The starting design was a 113-residue nanobody (VHH), modelled against a DUF99 family protein from unclassified Candidatus Bathyarchaeota. It lay across a stretch of target strand, a helix and the loop following that helix. The structures and binding outcomes described here all came from computation, and none is an experimental measurement.

Target sequence: MGITRLRRVKREIRVLGLASRPRDDGYTVVGVVYRGSLWLDGVLALRLGGGEEPTRGIAEAVRASPHHPQIRVILLQDEQLEGLRPDPYGLRREAERPVIALSRQPSWPEPPEGIYAIGFELELGGSRLHVLSVGLRSLEASAVLRASTRRGETTPEALRVAGLIAEAWSKQKT

Starting nanobody: EVQLVESGGGVVQPGGSLRLSCVASRIISGLEVNAWYRQTPGNQRDWLATIIITGSTLYADSVKGRFTVSRDNAKNTVYLQMNSLRPEDTALYYCRDIVRDYWGQGTLVTVSS

Predicted starting complex, target first:
């Protein structure tokens, strides 16, 4: 799976943010589609059992979503996945969309042959983040992240809201 | 000063239906992500359903097929239609603005013969 070209990254670029929270012996996964950081367009969710490999199930849910044709990029962030570790290279391949993964402590393996990926650092809201871009050049991935993050914030809005919805799925104290 | 107000609770027989409403005050600019919860004494609030501004929904397995969440953006209102009610649905029902973390005061639903 080669490089995807984004001719011009518009502030309304449609991105999918994926978050997960542990639940029972597995995970609840929530995806949220945003136009940049501006408008909430859609939501998807799936449950993964304990020990279930997450990448294929997530990719299938993304492909089955009515939003899949419009999603330009999938966003991942370690903090919003809370221990679930989908393979960004497998997700790029199986969901057929570029993937941008964010981490404070990157441990991404080398990309498989035939997959374009580049790692770099970016500052969002004063915080330095490690970025793995799968299928996009670093300039385009940076533009997507900036369009997807509200001024002064350190987390793209789609990721932040996906996390809130996934967290809301649990019981709440008064 | 943010106000979410639930209404529509009451006493209903098993198998009956109720429609709950959650109205946001004018001060809240647009509801984006809203959820319904319920709580029985001595327990935490259980999540039931989430709805986003476009009308897309997520449901807890325990209520899927019986409860329907909907919204009327012009009225700044979210609804919970509850059908086929059972005694175990007896609870205080809350709405929540997930993004702003605002909660209503709750409306009581009692299902008893």
């Amino acid at each position: 799976m080669g490089i995807t070209r984004l001719r011009r990254v518009k502030r309304e670029i449609r991105v999918l943010g994926l978050a997960s929270r542990p639940r029972d012996d597995g995970y609840t996964v929530v995806g949220v589609v945003y136009r940049g950081s501006l408008w909430l367009d859609g939501v998807l969710a799936l449950r993964l059992g304990g020990g279930e490999e997450p990448t294929r199930g997530i990719a299938e849910a993304v492909r089955a979503s009515p939003h899949h044709p419009q999603i330009r990029v999938i966003l991942l962030q370690d903090e919003q996945l809370e221990g679930l570790r989908p393979d960004p290279y497998g997700l790029r391949r199986e969901a057929e969309r570029p993937v941008i993964a964010l981490s404070r402590q990157p441990s991404w393996p080398e990309p498989p042959e035939g997959i374009y990926a580049i790692g770099f650092e970016l500052e969002l809201g004063g915080s330095r983040l490690h970025v793995l871009s799968v299928g996009l050049r670093s300039l385009e991935a940076s533009a997507v992240l900036r369009a997807s993050t509200r001024r002064g914030e350190t987390t793209p809005e789609a990721l932040r809201v996906a996390g809130l919805i996934a967290e809301a799925w649990s019981k709440q104290k008064t | 000063e943010v106000q979410l107000v639930e209404s529509g609770g009451g006493v209903v027989q098993p198998g009956g239906s109720l429609r709950l409403s959650c109205v946001a005050s004018r001060i809240i600019s647009g509801l984006e992500v809203n959820a319904w919860y319920r709580q029985t004494p001595g327990n935490q609030r259980d999540w039931l359903a989430t709805i986003i501004i476009t009308g897309s929904t997520l449901y807890a397995d325990s209520v899927k097929g019986r409860f329907t969440v909907s919204r009327d953006n012009a009225k700044n209102t979210v609804y919970l239609q509850m059908n086929s009610l059972r005694p175990e649905d007896t609870a205080l029902y809350y709405c929540r603005d997930i993004v702003r973390d605002y909660w209503g005061q709750g409306t009581l639903v009692t299902v008893s013969s």

Residues are numbered sequentially along each chain, without an antibody numbering scheme. The nanobody's CDR2 covered the strand region: I52 rested on target L40, G42 and V43, T54 hydrogen-bonded to the backbone of target D41, and L58 reached from target V43 and A45 to W169 on the helix. Also on the helix, V33 of CDR1 met I165, and I98 of CDR3 met L164 and A168.

The framework took part too. Its W47 lay against target W169, Y37 hydrogen-bonded to the backbone of target A168, and D46 and D61 formed salt bridges with target K171 and R47, respectively. Nanobody Y37, Q44, R45 and W103 gathered around target Q172.

The first mutant combined I52F and L58I, and ranked far lower than the starting design. Both CDR2 residues had covered the target's strand region, and with the changes no reliable binding pose emerged. A bulkier ring at 52 or branching next to the backbone at 58 could have spoiled the fit, but the pair did not show which.

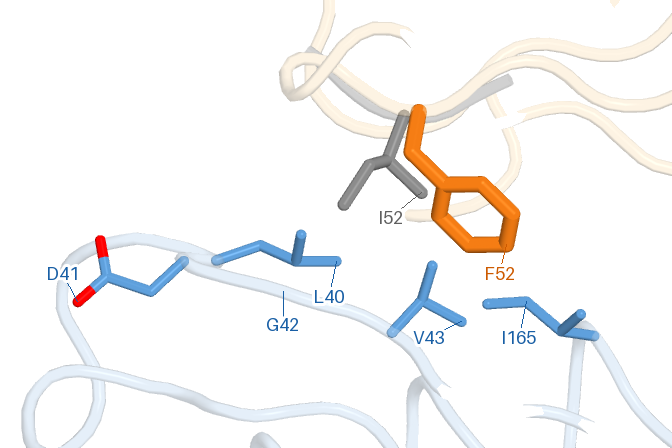
I52F near target L40, D41, G42, V43 and I165, with old side chains in gray, new ones in orange and target residues in blue, as in all the close-ups. Throughout, dashed lines are the polar contacts of just the one model drawn; the text follows the consensus of the predictions, so the two can differ.

L58D with Y59G was predicted to impair binding severely. Nanobody L58 had sat on target V43, A45 and W169, while Y59 only grazed W169, and the mutant could not be placed with confidence. Burying a carboxylate on that nonpolar patch would probably be costly, and glycine may also have loosened the nanobody's backbone.

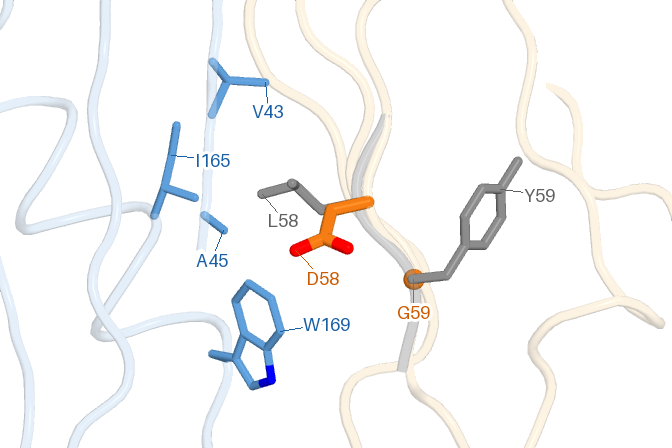
L58D and Y59G laid onto the earlier pose, with target V43, A45, I165 and W169.

T54I alone gave a large predicted loss. The CDR2 threonine had leaned on target D41 and hydrogen-bonded to its backbone, whereas the isoleucine mutant found no dependable pose. Isoleucine is larger and has no hydroxyl, so it may have been a poor neighbor for this polar spot.

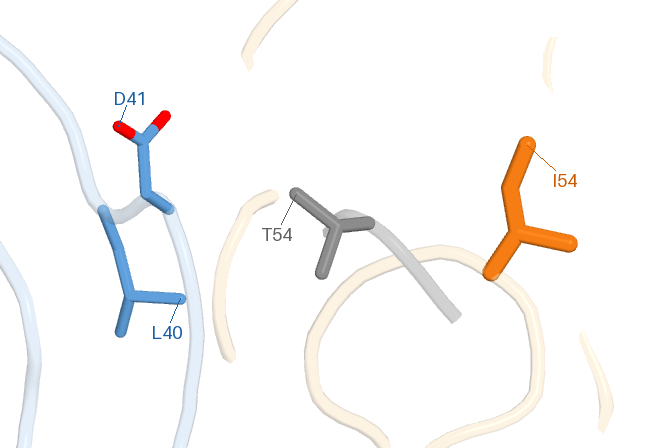
T54I beside target L40 and D41.

Predicted binding was sharply reduced by I52L with L58M. The old contacts, running from target L40 to W169, gave way to an uncertain placement. Both replacements were hydrophobic and close to the originals in size, which suggested that shape mattered at one or both positions.

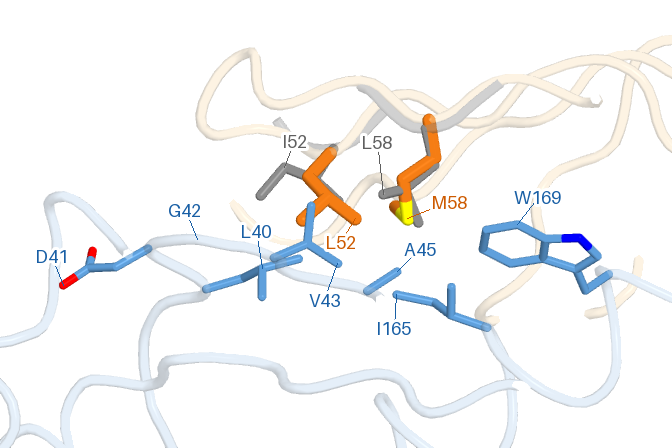
I52L and L58M laid onto the earlier pose, with target L40, D41, G42, V43, A45, I165 and W169.

I98M was predicted to improve binding, and this mutant became the current lead. Isoleucine in CDR3 had pressed on target L164 and A168, while methionine only brushed those two and I165, and the pose shifted. Nanobody W47 and A60 gained contact with target Q172, as did D46 with target K173. In exchange, Y37 lost its hydrogen bond to target A168, Q44 left target K173, and L58 left target V43. Since methionine's own contacts were light, its flexible, unbranched chain may have helped by letting the whole nanobody settle differently.

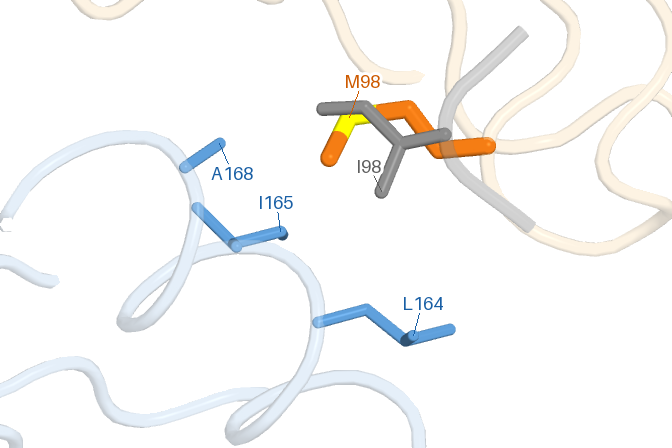
I98M beside target L164, I165 and A168.

L58M with M98Y ranked far below the current lead. There, L58 lay on target A45 and W169 and M98 skimmed the helix, but the mutant had no trustworthy pose. A rigid tyrosine may have been too bulky against the helix, although L58M, seen before in another unfavorable pair, could equally have been responsible.

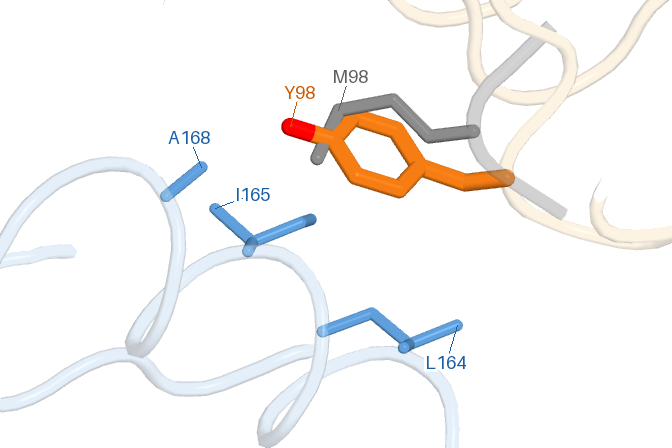
M98Y beside target L164, I165 and A168.

E32R with L58F was predicted to destabilize the complex strongly. E32 in CDR1 had rested against target L40, and L58 against target A45 and W169, and no convincing arrangement replaced these contacts. The mutant reversed a charge at one site and added an aromatic ring at the other, and their effects could not be separated.

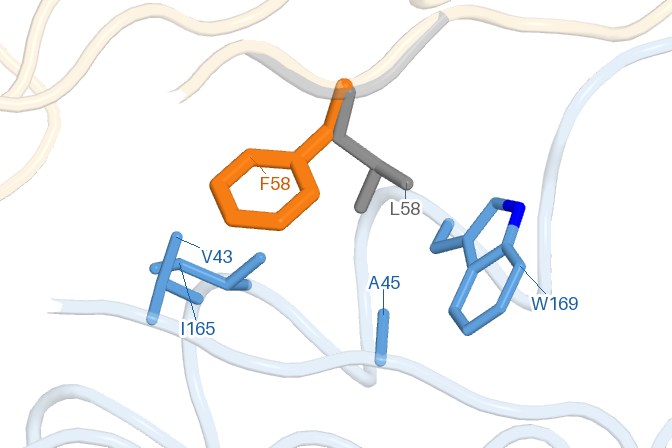
L58F laid onto the earlier pose, with target V43, A45, I165 and W169.

T54I with Y59L ranked lower than the current lead. Isoleucine lay against target D41, as threonine did in that lead, while leucine at 59 lost the tyrosine's faint contact with target W169. Isoleucine at 54 could therefore be accommodated in this background, though neither mutant carrying it was favored. These small contact differences did not clearly explain the predicted loss.

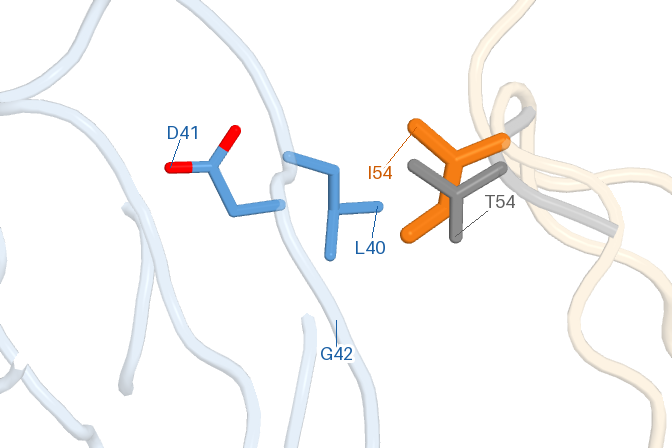
T54I beside target L40, D41 and G42.

The single change E32L brought a large predicted loss. Glutamate had lain against target L40, but the nanobody now adopted a different pose, in which the leucine merely grazed target W169. A hydrophobic neighbor was evidently not reason enough to make this CDR1 position hydrophobic. The acidic group may have helped to set the nanobody's orientation.

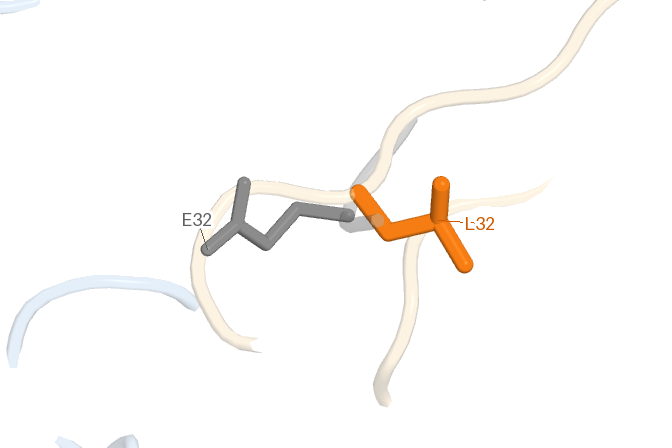
E32L with the old nanobody laid onto the new pose, and no target residue close enough to be drawn.

I53V with L58V greatly reduced predicted binding. Nanobody position 53 had only slight contact with target L40 before and after. Valine at 58 kept target A45 and W169 and added V43, in a shifted pose. The contacts did not account for so large a drop, though two shorter side chains may have filled the space less well.

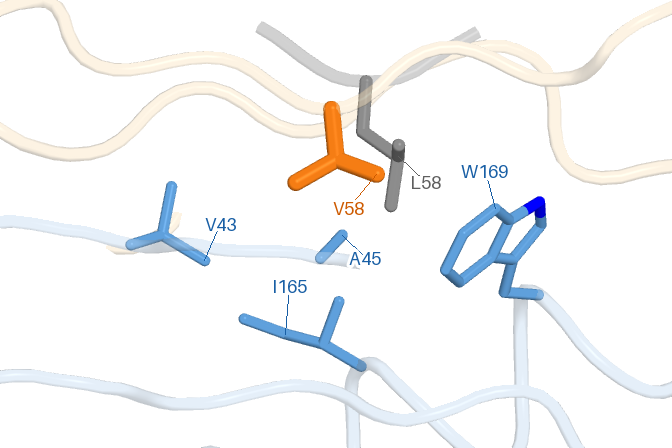
L58V beside target V43, A45, I165 and W169.

S56T with M98I was predicted to impair binding heavily. S56 in CDR2 had just reached target V43 and M98 had skimmed the helix, and the mutant's placement was unreliable. M98I undid the earlier favorable change, leaving the starting design plus S56T. Because the starting design did have a defined pose, threonine's extra methyl group probably contributed as well.

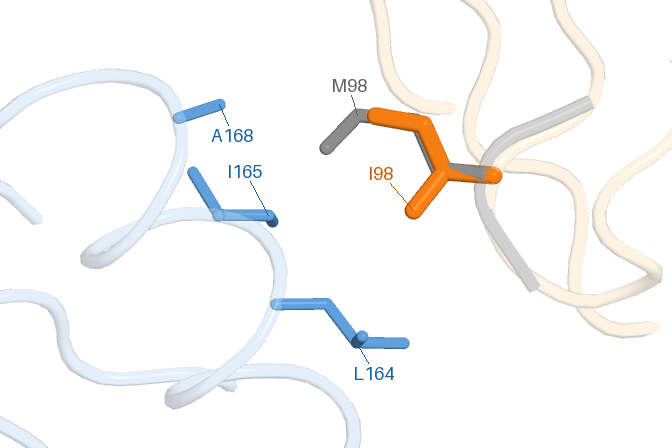
M98I laid onto the earlier pose, with target L164, I165 and A168.

V99D ranked below the current lead. The CDR3 valine had lightly touched target E157, R160, V161 and L164. Aspartate formed a salt bridge with R160 but also came close to the negatively charged E157. Repulsion, together with the cost of taking a carboxylate out of water, plausibly outweighed the new ion pair.

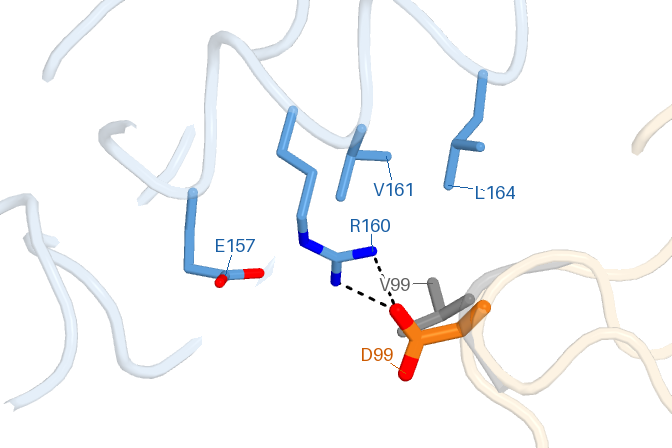
V99D beside target E157, R160, V161 and L164.

L31I with N34A was predicted to stabilize the complex, and this mutant took over as the current lead, with M98 retained. Neither CDR1 position held a lasting contact with the target before or after, so direct contacts did not explain the result. The changes may have adjusted how the loop carrying E32 and V33 sat on the nanobody, and neither could be credited alone.

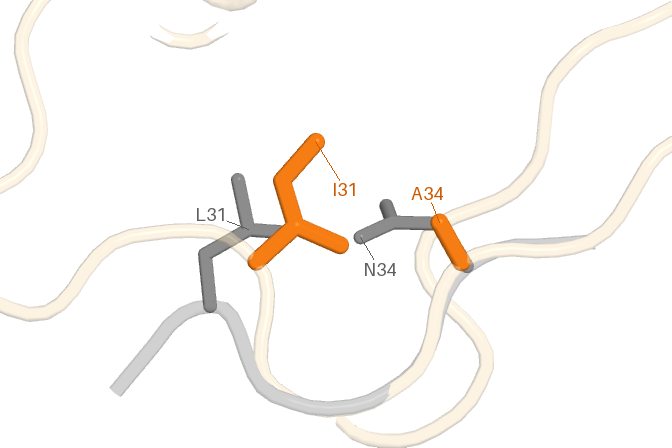
L31I and N34A, with no target residue close enough to be drawn.

S56Q with L58D produced a large predicted loss. The serine's light touch on target V43 and the leucine's hold on target A45 and W169 were replaced by no credible pose. As in the earlier L58D mutant, a charge on nonpolar surface was a likely cause, though the longer glutamine may have added crowding.

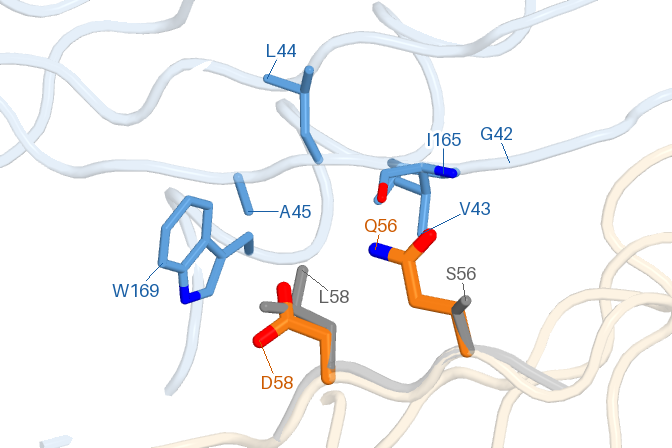
L58D and S56Q laid onto the earlier pose, with target G42, V43, L44, A45, I165 and W169.

S56V with L58S also ranked far lower. The same CDR2 contacts were at stake, and again the nanobody could not be placed reliably. A small, polar serine would cover little of target A45 and W169, and any hydrophobic contact that valine might offer target V43 did not compensate.

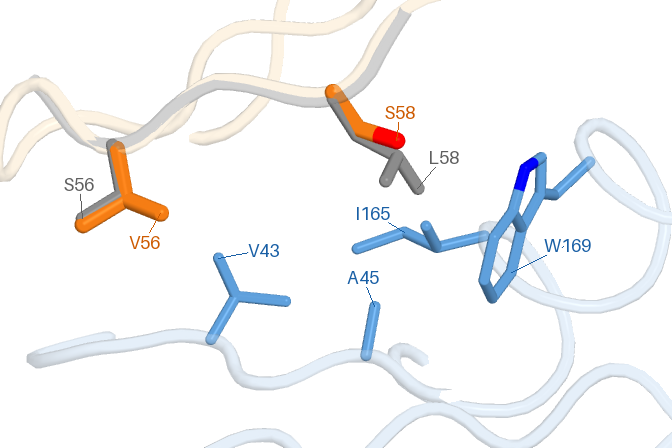
L58S and S56V laid onto the earlier pose, with target V43, A45, I165 and W169.

With I52F on its own, predicted binding was essentially unchanged, and the current lead kept its isoleucine. Phenylalanine stayed on target L40 and V43 and exchanged G42 for I165. Nanobody E32 gained a hydrogen bond to the backbone of target L40, and M98 settled against target I165. Meanwhile V33 left target I165, L58 left target A45, and T54 lost its hydrogen bond to target D41. These exchanges appeared to balance. The tolerance cast suspicion on L58I in the first mutant, although the background had changed since then.

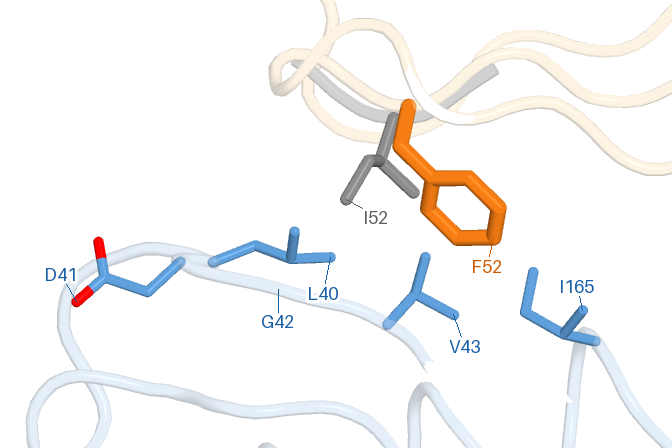
I52F beside target L40, D41, G42, V43 and I165.

Y59Q ranked about level with the current lead and was not carried forward. Glutamine grazed target W169 much as tyrosine had, suggesting that this peripheral nanobody position did not need an aromatic ring.

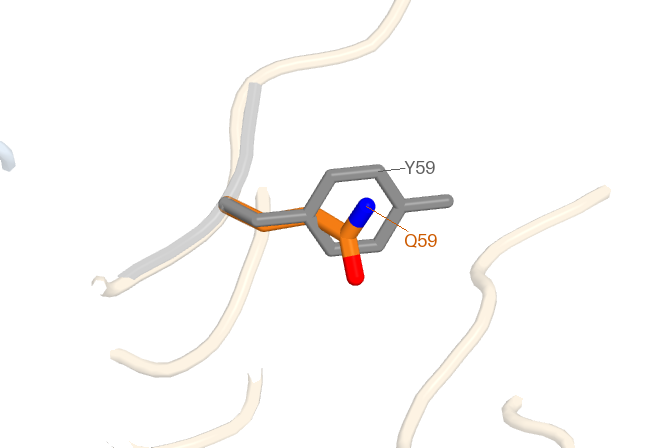
Y59Q, with no target residue close enough to be drawn.

The best design overall carried L31I, N34A and I98M. It ranked far higher than the starting design, and its interface was predicted with confidence.

Final nanobody: EVQLVESGGGVVQPGGSLRLSCVASRIISGIEVAAWYRQTPGNQRDWLATIIITGSTLYADSVKGRFTVSRDNAKNTVYLQMNSLRPEDTALYYCRDMVRDYWGQGTLVTVSS

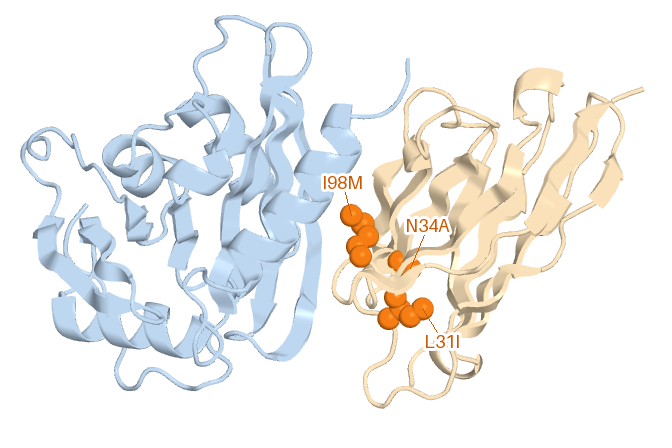
The whole final complex, with the target in pale blue, the nanobody in pale orange and the side chains that differ from the start as orange spheres.

For this target, the predictions favored closely fitting hydrophobic side chains across the strand region and helix. Nanobody position 52 suited isoleucine or phenylalanine against target L40 and V43, and position 58 suited leucine against target A45 and W169. Every mutant that replaced L58 ranked far lower, although each carried a second change. Along the helix, V33 met target I165, flexible M98 met L164, and uncharged V99 met V161. Framework W47 covered target A168, W169 and Q172, with A60 also on Q172 and D46 on K173.

Around that nonpolar center, the predictions favored keeping the polar residues. In the final model, E32 hydrogen-bonded to target Y34, T54 bonded to the backbone of target D41, and D61 paired with target R47 while its backbone bonded to target Q172. They argued against leucine at 32, isoleucine at 54 and aspartate at 99, and less directly against enlarging S56. Position 59 tolerated glutamine, and the I31 and A34 pair in CDR1 was favored despite having no steady contact with the target.